Client: What is the target, and where is its site?

Consultant: It is a YpoC-like domain-containing protein from Halalkalibacterium. The site is a mostly helical surface, with aromatic and aliphatic side chains among charged ones.

Client: The target sequence is: MSVIVIPRPFQREPFFRSDETTVEPMKAPFEKIIQQVPFYFDLEGALAPWNERETYVPLLFSVWQKLLPTLEACYEDRDVQRAKGPMLLATAAFIDALFWTNEQPVERLIGVEEDANELAVKPVNIEERLAFLLAAPNKYHSFVQLRAMMDELRKMYAKSVALAKVKKR

The starting minibinder, 81 residues long, is: MTKEEKKEELLKRFEEFEKRSVEILRNYPKWDEEDKEDFKEFVRFNERLFEKNLRAFEKNGKPEPLEEFLDTLDSMLEEVR

This is the structural model for those sequences.
């Protein structure tokens, strides 16, 4: 059990409140620790999963796939409140997958849209689409947007990995 | 295919998105007025993105970003049902 510092650039709703400066998660495997603390690995830094993207990015896509049935049920039932937790985790997982696909950490949440726009591997119009999602992260149409971006990113990730292997030959 | 022919193709694809959006609003009785307004905001957002992507295509002649955008729209509307 260790204390994780949440610096000012990460203090952005819905992930962290403006007065949230530390968190003390229970020790847990990869998929469980990110449920306790979004952006845990970007904040903590020791593992540096962006340096091993073929190991860790697929785990983020797996988290998304596990959340999908719950989210679909929430929105079919028009239960936006039940969707809040799962959407927070899914949105954080997407942002991590986006940056780690580009082999770099998330360095801030305040301004993350601008940082995403500078990435080499990214969905089209990522700055605007991420801003749309973050402006109202629990709305149905934000879920629709996130689902689209996840699918696009997964395809782009696979292509990026394949191209990197060809170039190393 | 000329740039003008490609532009007409892509404009037609976006017109189809707009038609499907109107159909969804007419034929989805489970939505209350707040849901309908949220969907209209989603449509307006994508209209602005279409215009931006179209201007970029007109400027640089590269259709791929606009094609990717339109593929995304098709996918998103298919899931709304």
């Amino acid at each position: 059990m260790s204390v994780i510092v949440i610096p000012r650039p990460f203090q952005r709703e819905p992930f962290f409140r403006s007065d949230e400066t530390t968190v003390e998660p229970m020790k847990a495997p990869f998929e469980k620790i990110i449920q306790q603390v979004p952006f845990y690995f970007d904040l903590e830094g020791a593992l540096a999963p962006w340096n091993e993207r073929e190991t860790y990015v697929p785990l983020l896509f797996s988290v998304w796939q596990k959340l999908l049935p719950t989210l679909e049920a929430c929105y079919e039932d028009r239960d936006v409140q039940r969707a809040k937790g799962p959407m927070l985790l899914a949105t954080a997982a997407f942002i991590d997958a986006l940056f780690w696909t580009n082999e770099q950490p998330v360095e801030r949440l305040i301004g993350v849209e601008e940082d995403a726009n500078e990435l080499a591997v990214k969905p089209v119009n990522i700055e605007e689409r991420l801003a749309f999602l973050l402006a109202a992260p629990n709305k149905y149409h934000s879920f629709v947007q996130l689902r689209a971006m996840m699918d696009e990113l997964r395809k782009m990730y696979a292509k990026s990995v394949a191209l990197a292997k060809v170039k190393k030959r | 295919m000329t740039k003008e022919e490609k532009k007409e193709e892509l404009l037609k694809r976006f017109e189809e998105f707009e038609k499907r959006s109107v159909e969804i609003l007419r034929n989805y009785p489970k939505w209350d007025e707040e849901d309908k307004e949220d969907f209209k905001e989603f449509v307006r957002f994508n209209e602005r993105l279409f215009e931006k992507n179209l201007r970029a295509f007109e400027k640089n002649g590269k259709p791929e970003p606009l094609e990717e955008f339109l593929d995304t729209l098709d996918s998103m509307l298919e899931e709304v049902r």

What kind of evidence is there?

Consultant: All structures and binding effects here are predictions, with no binder made or tested. Each mutant is compared with the parent sequence, the best design so far.

Client: What do the binder edits Phe45→Tyr and Lys52→Leu do?

Consultant: They are predicted to weaken binding greatly. Phe45 lies against the target's Glu128, Arg129 and Phe132. Tyrosine adds hydrogen bonds to the backbone there but packs less against Arg129, while leucine gives up Lys52's salt bridge to Glu128. Either could be costly.

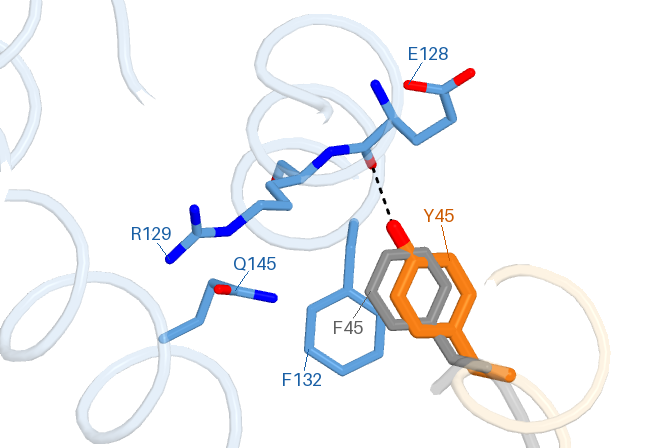
Phe45→Tyr beside the target's Glu128, Arg129 and Phe132, with the old side chain gray, the new one orange and target residues blue. The close-ups each come from a single predicted structure, whose polar contacts are dashed; a bond that most other predictions lack is treated as absent in the text.

Client: What about Tyr28→Trp, Asp38→Leu and Glu79→Tyr?

Consultant: This mutant ranks worse. Loop position 28 only grazes the target either way. The other edits remove salt bridges to the target's Lys139 and Arg147, and Tyr79's added packing on Val144 and Ala148 apparently cannot compensate.

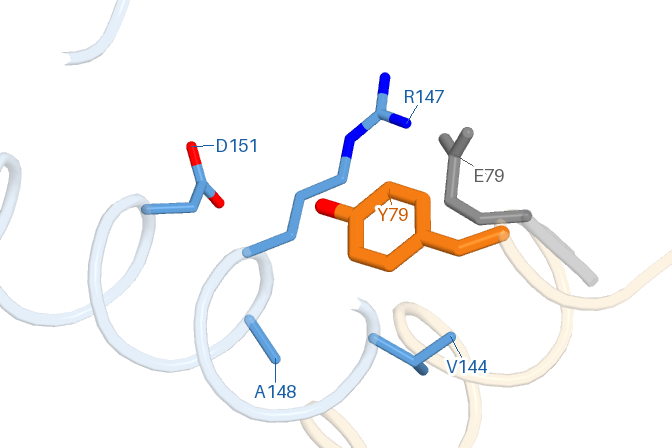
Glu79→Tyr near the target's Val144, Arg147 and Ala148.

Client: And Leu49→Val, Thr72→Val and Val80→Ile?

Consultant: The mutant is predicted to bind better, so all three carry forward into the parent sequence. Val49 retains contact with the target's Asn125 and Glu128. Val72 still touches Glu152, without threonine's hydrogen bond, and Ile80 trades Tyr140 for His141. The binder's Trp31 and Asp38 also engage His141, though Asp38 loses its salt bridge. A closer fit around that histidine may help, but no single edit can be credited.

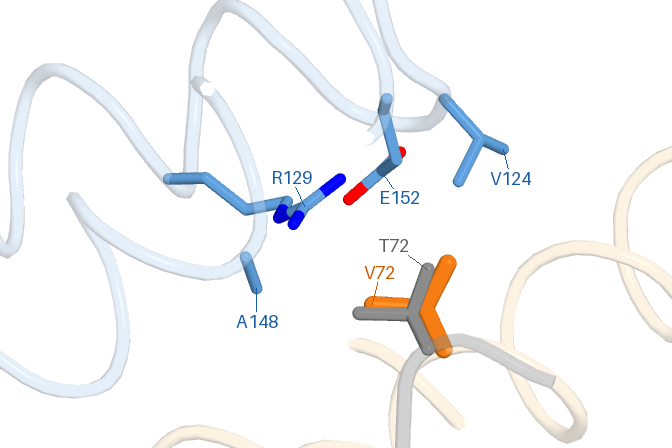
Thr72→Val with the target's Val124, Arg129, Ala148 and Glu152.

Client: How do Lys30→Arg, Trp31→Tyr and Glu79→Leu fare?

Consultant: Predicted binding is about unchanged, and the parent sequence stays. Position 30 keeps its backbone hydrogen bond to the target's Arg78, while the ring at 31 moves from His141 to Arg78. Leu79 loses the Arg147 salt bridge but still packs there, and its backbone bonds to Tyr140.

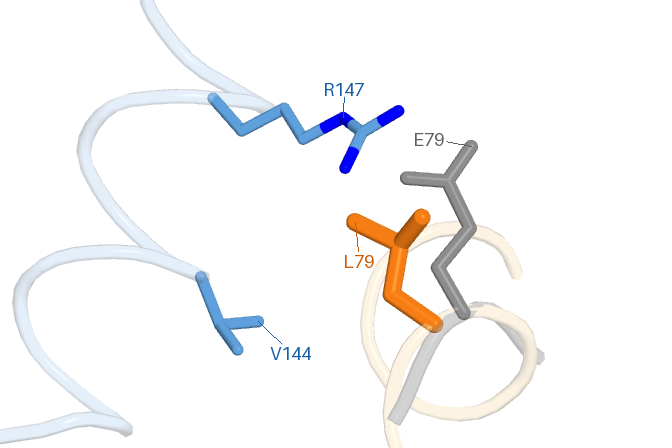
Glu79→Leu beside the target's Val144 and Arg147.

Client: What happens with Glu68→Gln and Phe69→Val?

Consultant: That pair ranks far worse. Gln68 removes a like charge near the target's Glu152, and Val69 rests on Val124, which Phe69 only brushes. Neither looks harmful, yet the binder's Trp31 and Val49 lose contacts. Perhaps the large ring supports the binder's own fold.

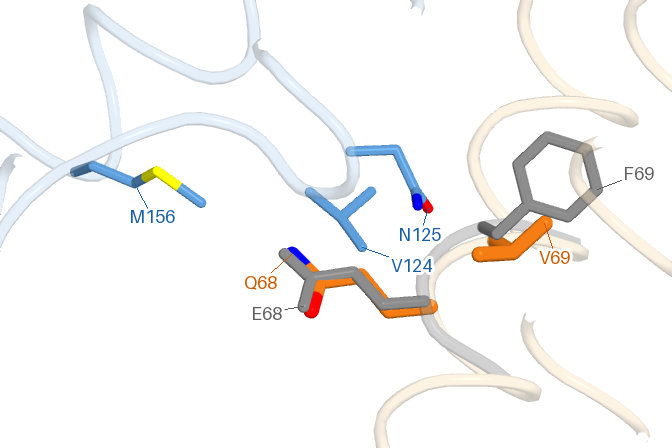
Glu68→Gln and Phe69→Val near the target's Val124, Asn125 and Met156.

Client: And just Lys30→Arg with Glu79→Leu?

Consultant: It ranks about level, so neither is kept. Leu79 lies against the target's Val144 and Arg147, and nonpolar contact may offset the missing salt bridge. Adding Trp31→Tyr to this pair apparently matters little.

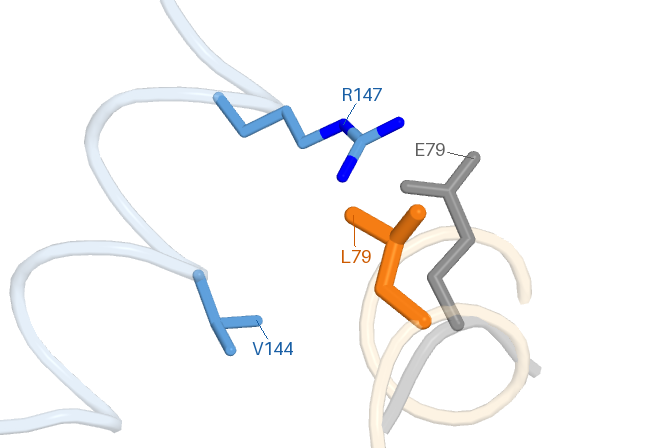
Glu79→Leu with the target's Val144 and Arg147.

Client: What of Glu23→Asp, Phe45→His and Met76→Leu?

Consultant: Together they are predicted to weaken binding. Position 23 has no stable contact before or after. His45 loses the target's Arg129, and Leu76 reaches only Val144, whereas the longer, flexible methionine also covers Gln145 and Ala148. Thinner packing is a plausible cause.

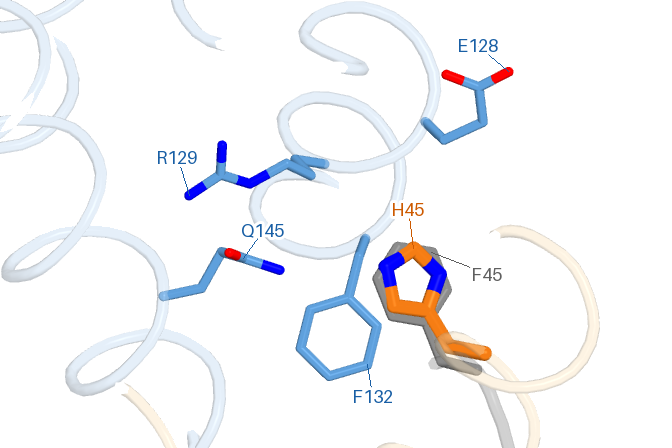
Phe45→His among the target's Glu128, Arg129, Phe132 and Gln145.

Client: Suppose Phe45→His comes with Phe69→Val and Glu79→Leu?

Consultant: The mutant is predicted to bind much worse. Here His45 keeps phenylalanine's partners and adds a hydrogen bond to the target's Gln145, so its contacts do not explain the drop. Val69 meets Val124 and Leu79 stays on Arg147. Since Leu79 is tolerated in other mutants, suspicion falls on positions 45 and 69.

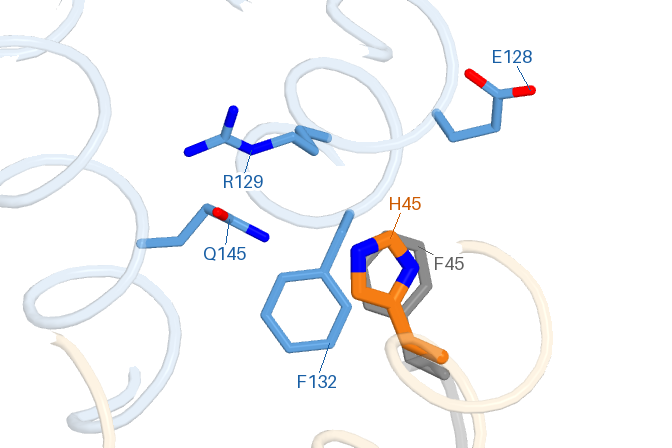
Phe45→His near the target's Arg129, Phe132 and Gln145.

Client: And Phe45→His with Glu68→Gln and Phe69→Val?

Consultant: This ranks far worse too. His45 again bonds to the target's Gln145, without rescuing the other two edits, which both touch Val124. Each mutant so far containing Val69 loses the contact between the binder's Val49 and the target's Glu128, suggesting a shift in how the helices sit.

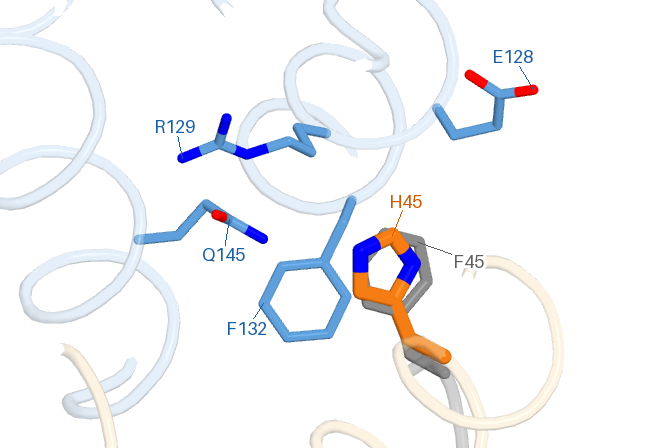
Phe45→His facing the target's Glu128, Phe132 and Gln145.

Client: What do Lys30→Arg and Phe39→His give?

Consultant: They are predicted to strengthen binding, and both join the parent sequence. Like phenylalanine, His39 packs against the target's His141, but its ring nitrogens also allow a hydrogen bond. Arg30 bonds to the target's Glu76 backbone in place of the Arg78 link. The binder's Asp38 swaps hydrogen bonds to His141 for the Lys139 salt bridge. Earlier Arg30 mutants rank level, which points toward His39 without isolating it.

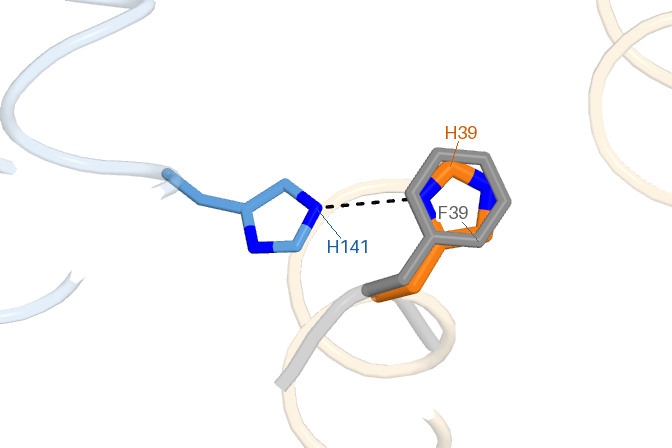
Phe39→His beside the target's His141.

Client: How about His39→Phe with Phe69→Leu?

Consultant: That mutant is predicted to bind worse. Phe39 still touches the target's His141 but cannot hydrogen-bond to it, while Leu69 skims Val124 and Asn125 as phenylalanine does. This fits a useful His39 bond, though losing the ring at 69 may contribute.

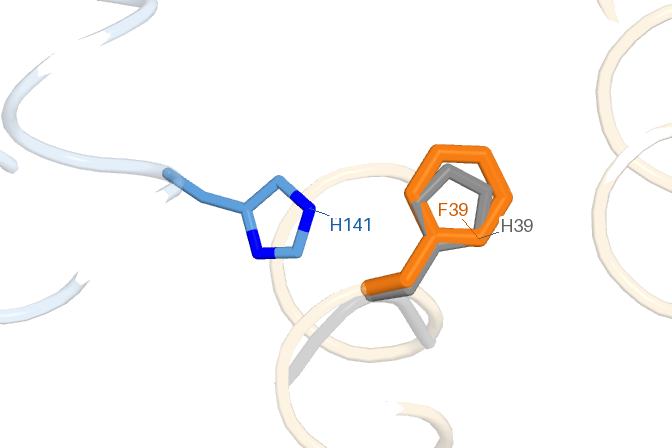
His39→Phe beside the target's His141.

Client: And Phe42→Met with Met76→Leu?

Consultant: These are predicted to weaken binding sharply. Phe42 spans the target's Phe132 and His141, whereas methionine reaches only His141. Leu76 again lets go of Gln145 and Ala148. Both edits shrink the packed surface, which probably explains the loss.

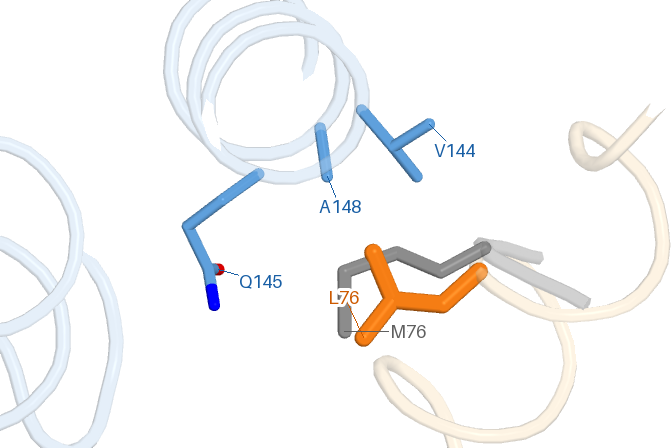
Met76→Leu with the target's Val144, Gln145 and Ala148.

Client: What about Asp32→Ser and Asp35→Ser?

Consultant: The mutant ranks about the same and is not adopted. Both aspartates form salt bridges to the target's Arg78, and neither serine replaces them. Those pairs seem to add little, perhaps because water competes for charges on a loop.

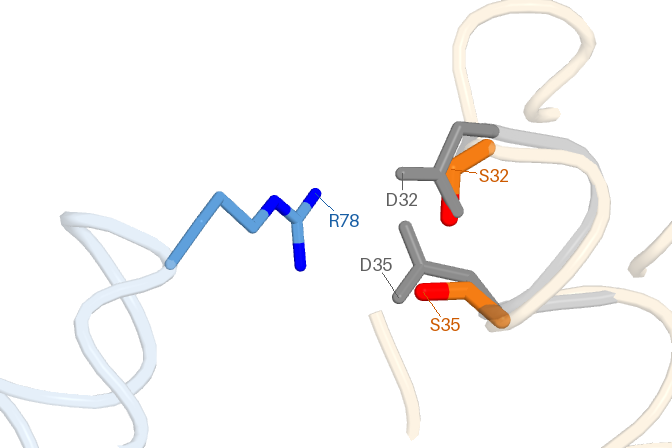
Asp32→Ser and Asp35→Ser near the target's Arg78.

Client: What comes of Phe45→Ile, Val49→His and Glu68→Tyr?

Consultant: The combination ranks much worse. Tyr68 gains packing on the target's Glu152 and Met156 and a hydrogen bond to Glu152, while His49 keeps valine's partners. However, Ile45 retains only Phe132, and the binder's Asn53 loses its bond to Asn125. Those losses may outweigh the gains.

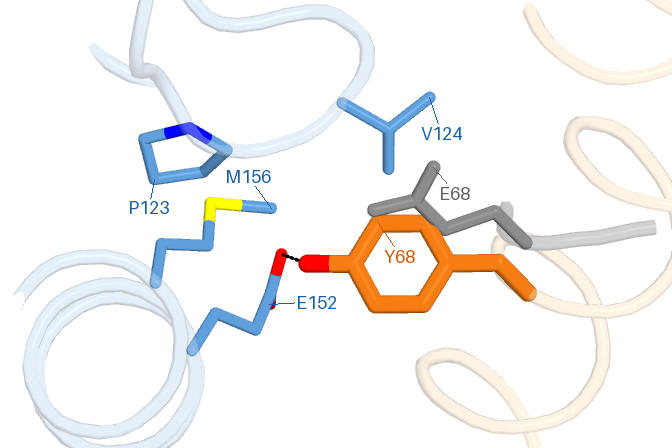
Glu68→Tyr with the target's Val124, Glu152 and Met156.

Client: And Asp38→Glu with Phe45→Arg?

Consultant: Binding is predicted to weaken. The longer Glu38 reaches the backbone of the target's Tyr140 and His141 but gives up the Lys139 salt bridge. Arg45 touches only Phe132, and its charge may sit poorly near the target's Arg129.

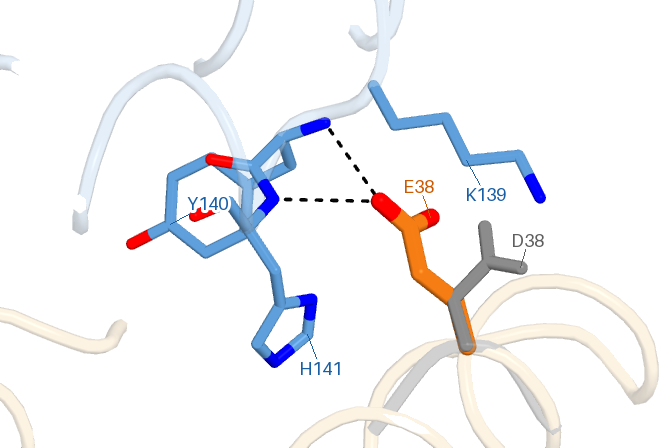
Asp38→Glu beside the target's Lys139, Tyr140 and His141.

Client: Which design is best overall?

Consultant: The one carrying Lys30→Arg, Phe39→His, Leu49→Val, Thr72→Val and Val80→Ile. It is predicted to bind better than the start, with a confidently modelled interface.

Its sequence is: MTKEEKKEELLKRFEEFEKRSVEILRNYPRWDEEDKEDHKEFVRFNERVFEKNLRAFEKNGKPEPLEEFLDVLDSMLEEIR

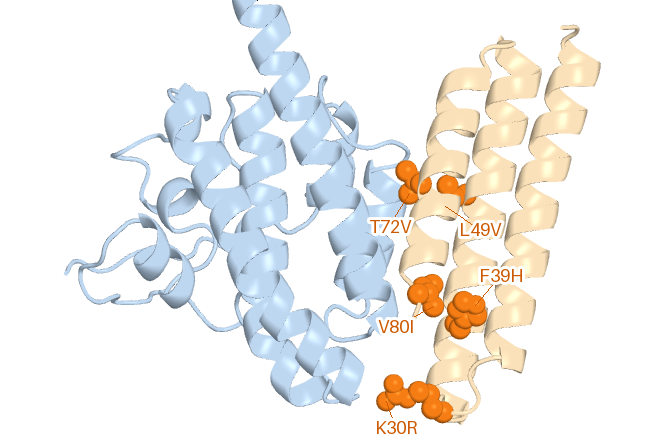
The final complex, with the target pale blue, the binder pale orange and side chains that differ from the start as orange spheres.

Client: So what does this target want from a binder?

Consultant: The predictions favor broad packing from the binder's second and third helices. That means phenylalanines at 42 and 45 against the target's Phe132 and its neighbors, and methionine at 76 across Val144, Gln145 and Ala148. They also favor a hydrogen-bonding ring at 39 facing His141 and, as a group, branched nonpolar side chains at 49, 72 and 80.

Among the binder's polar residues, Asp38, Lys52 and Asn53 seem worth keeping opposite the target's Lys139, Glu128 and Asn125. The salt bridges from binder positions 32, 35 and 79 look dispensable.

Avoid trading the binder's Phe42, Phe45 or Met76 for other side chains just to gain polar contacts, and avoid shrinking Phe69, despite its slight contact with the target. Every mutant altering one of these ranks lower, although each carries other edits, so the individual roles remain inferences.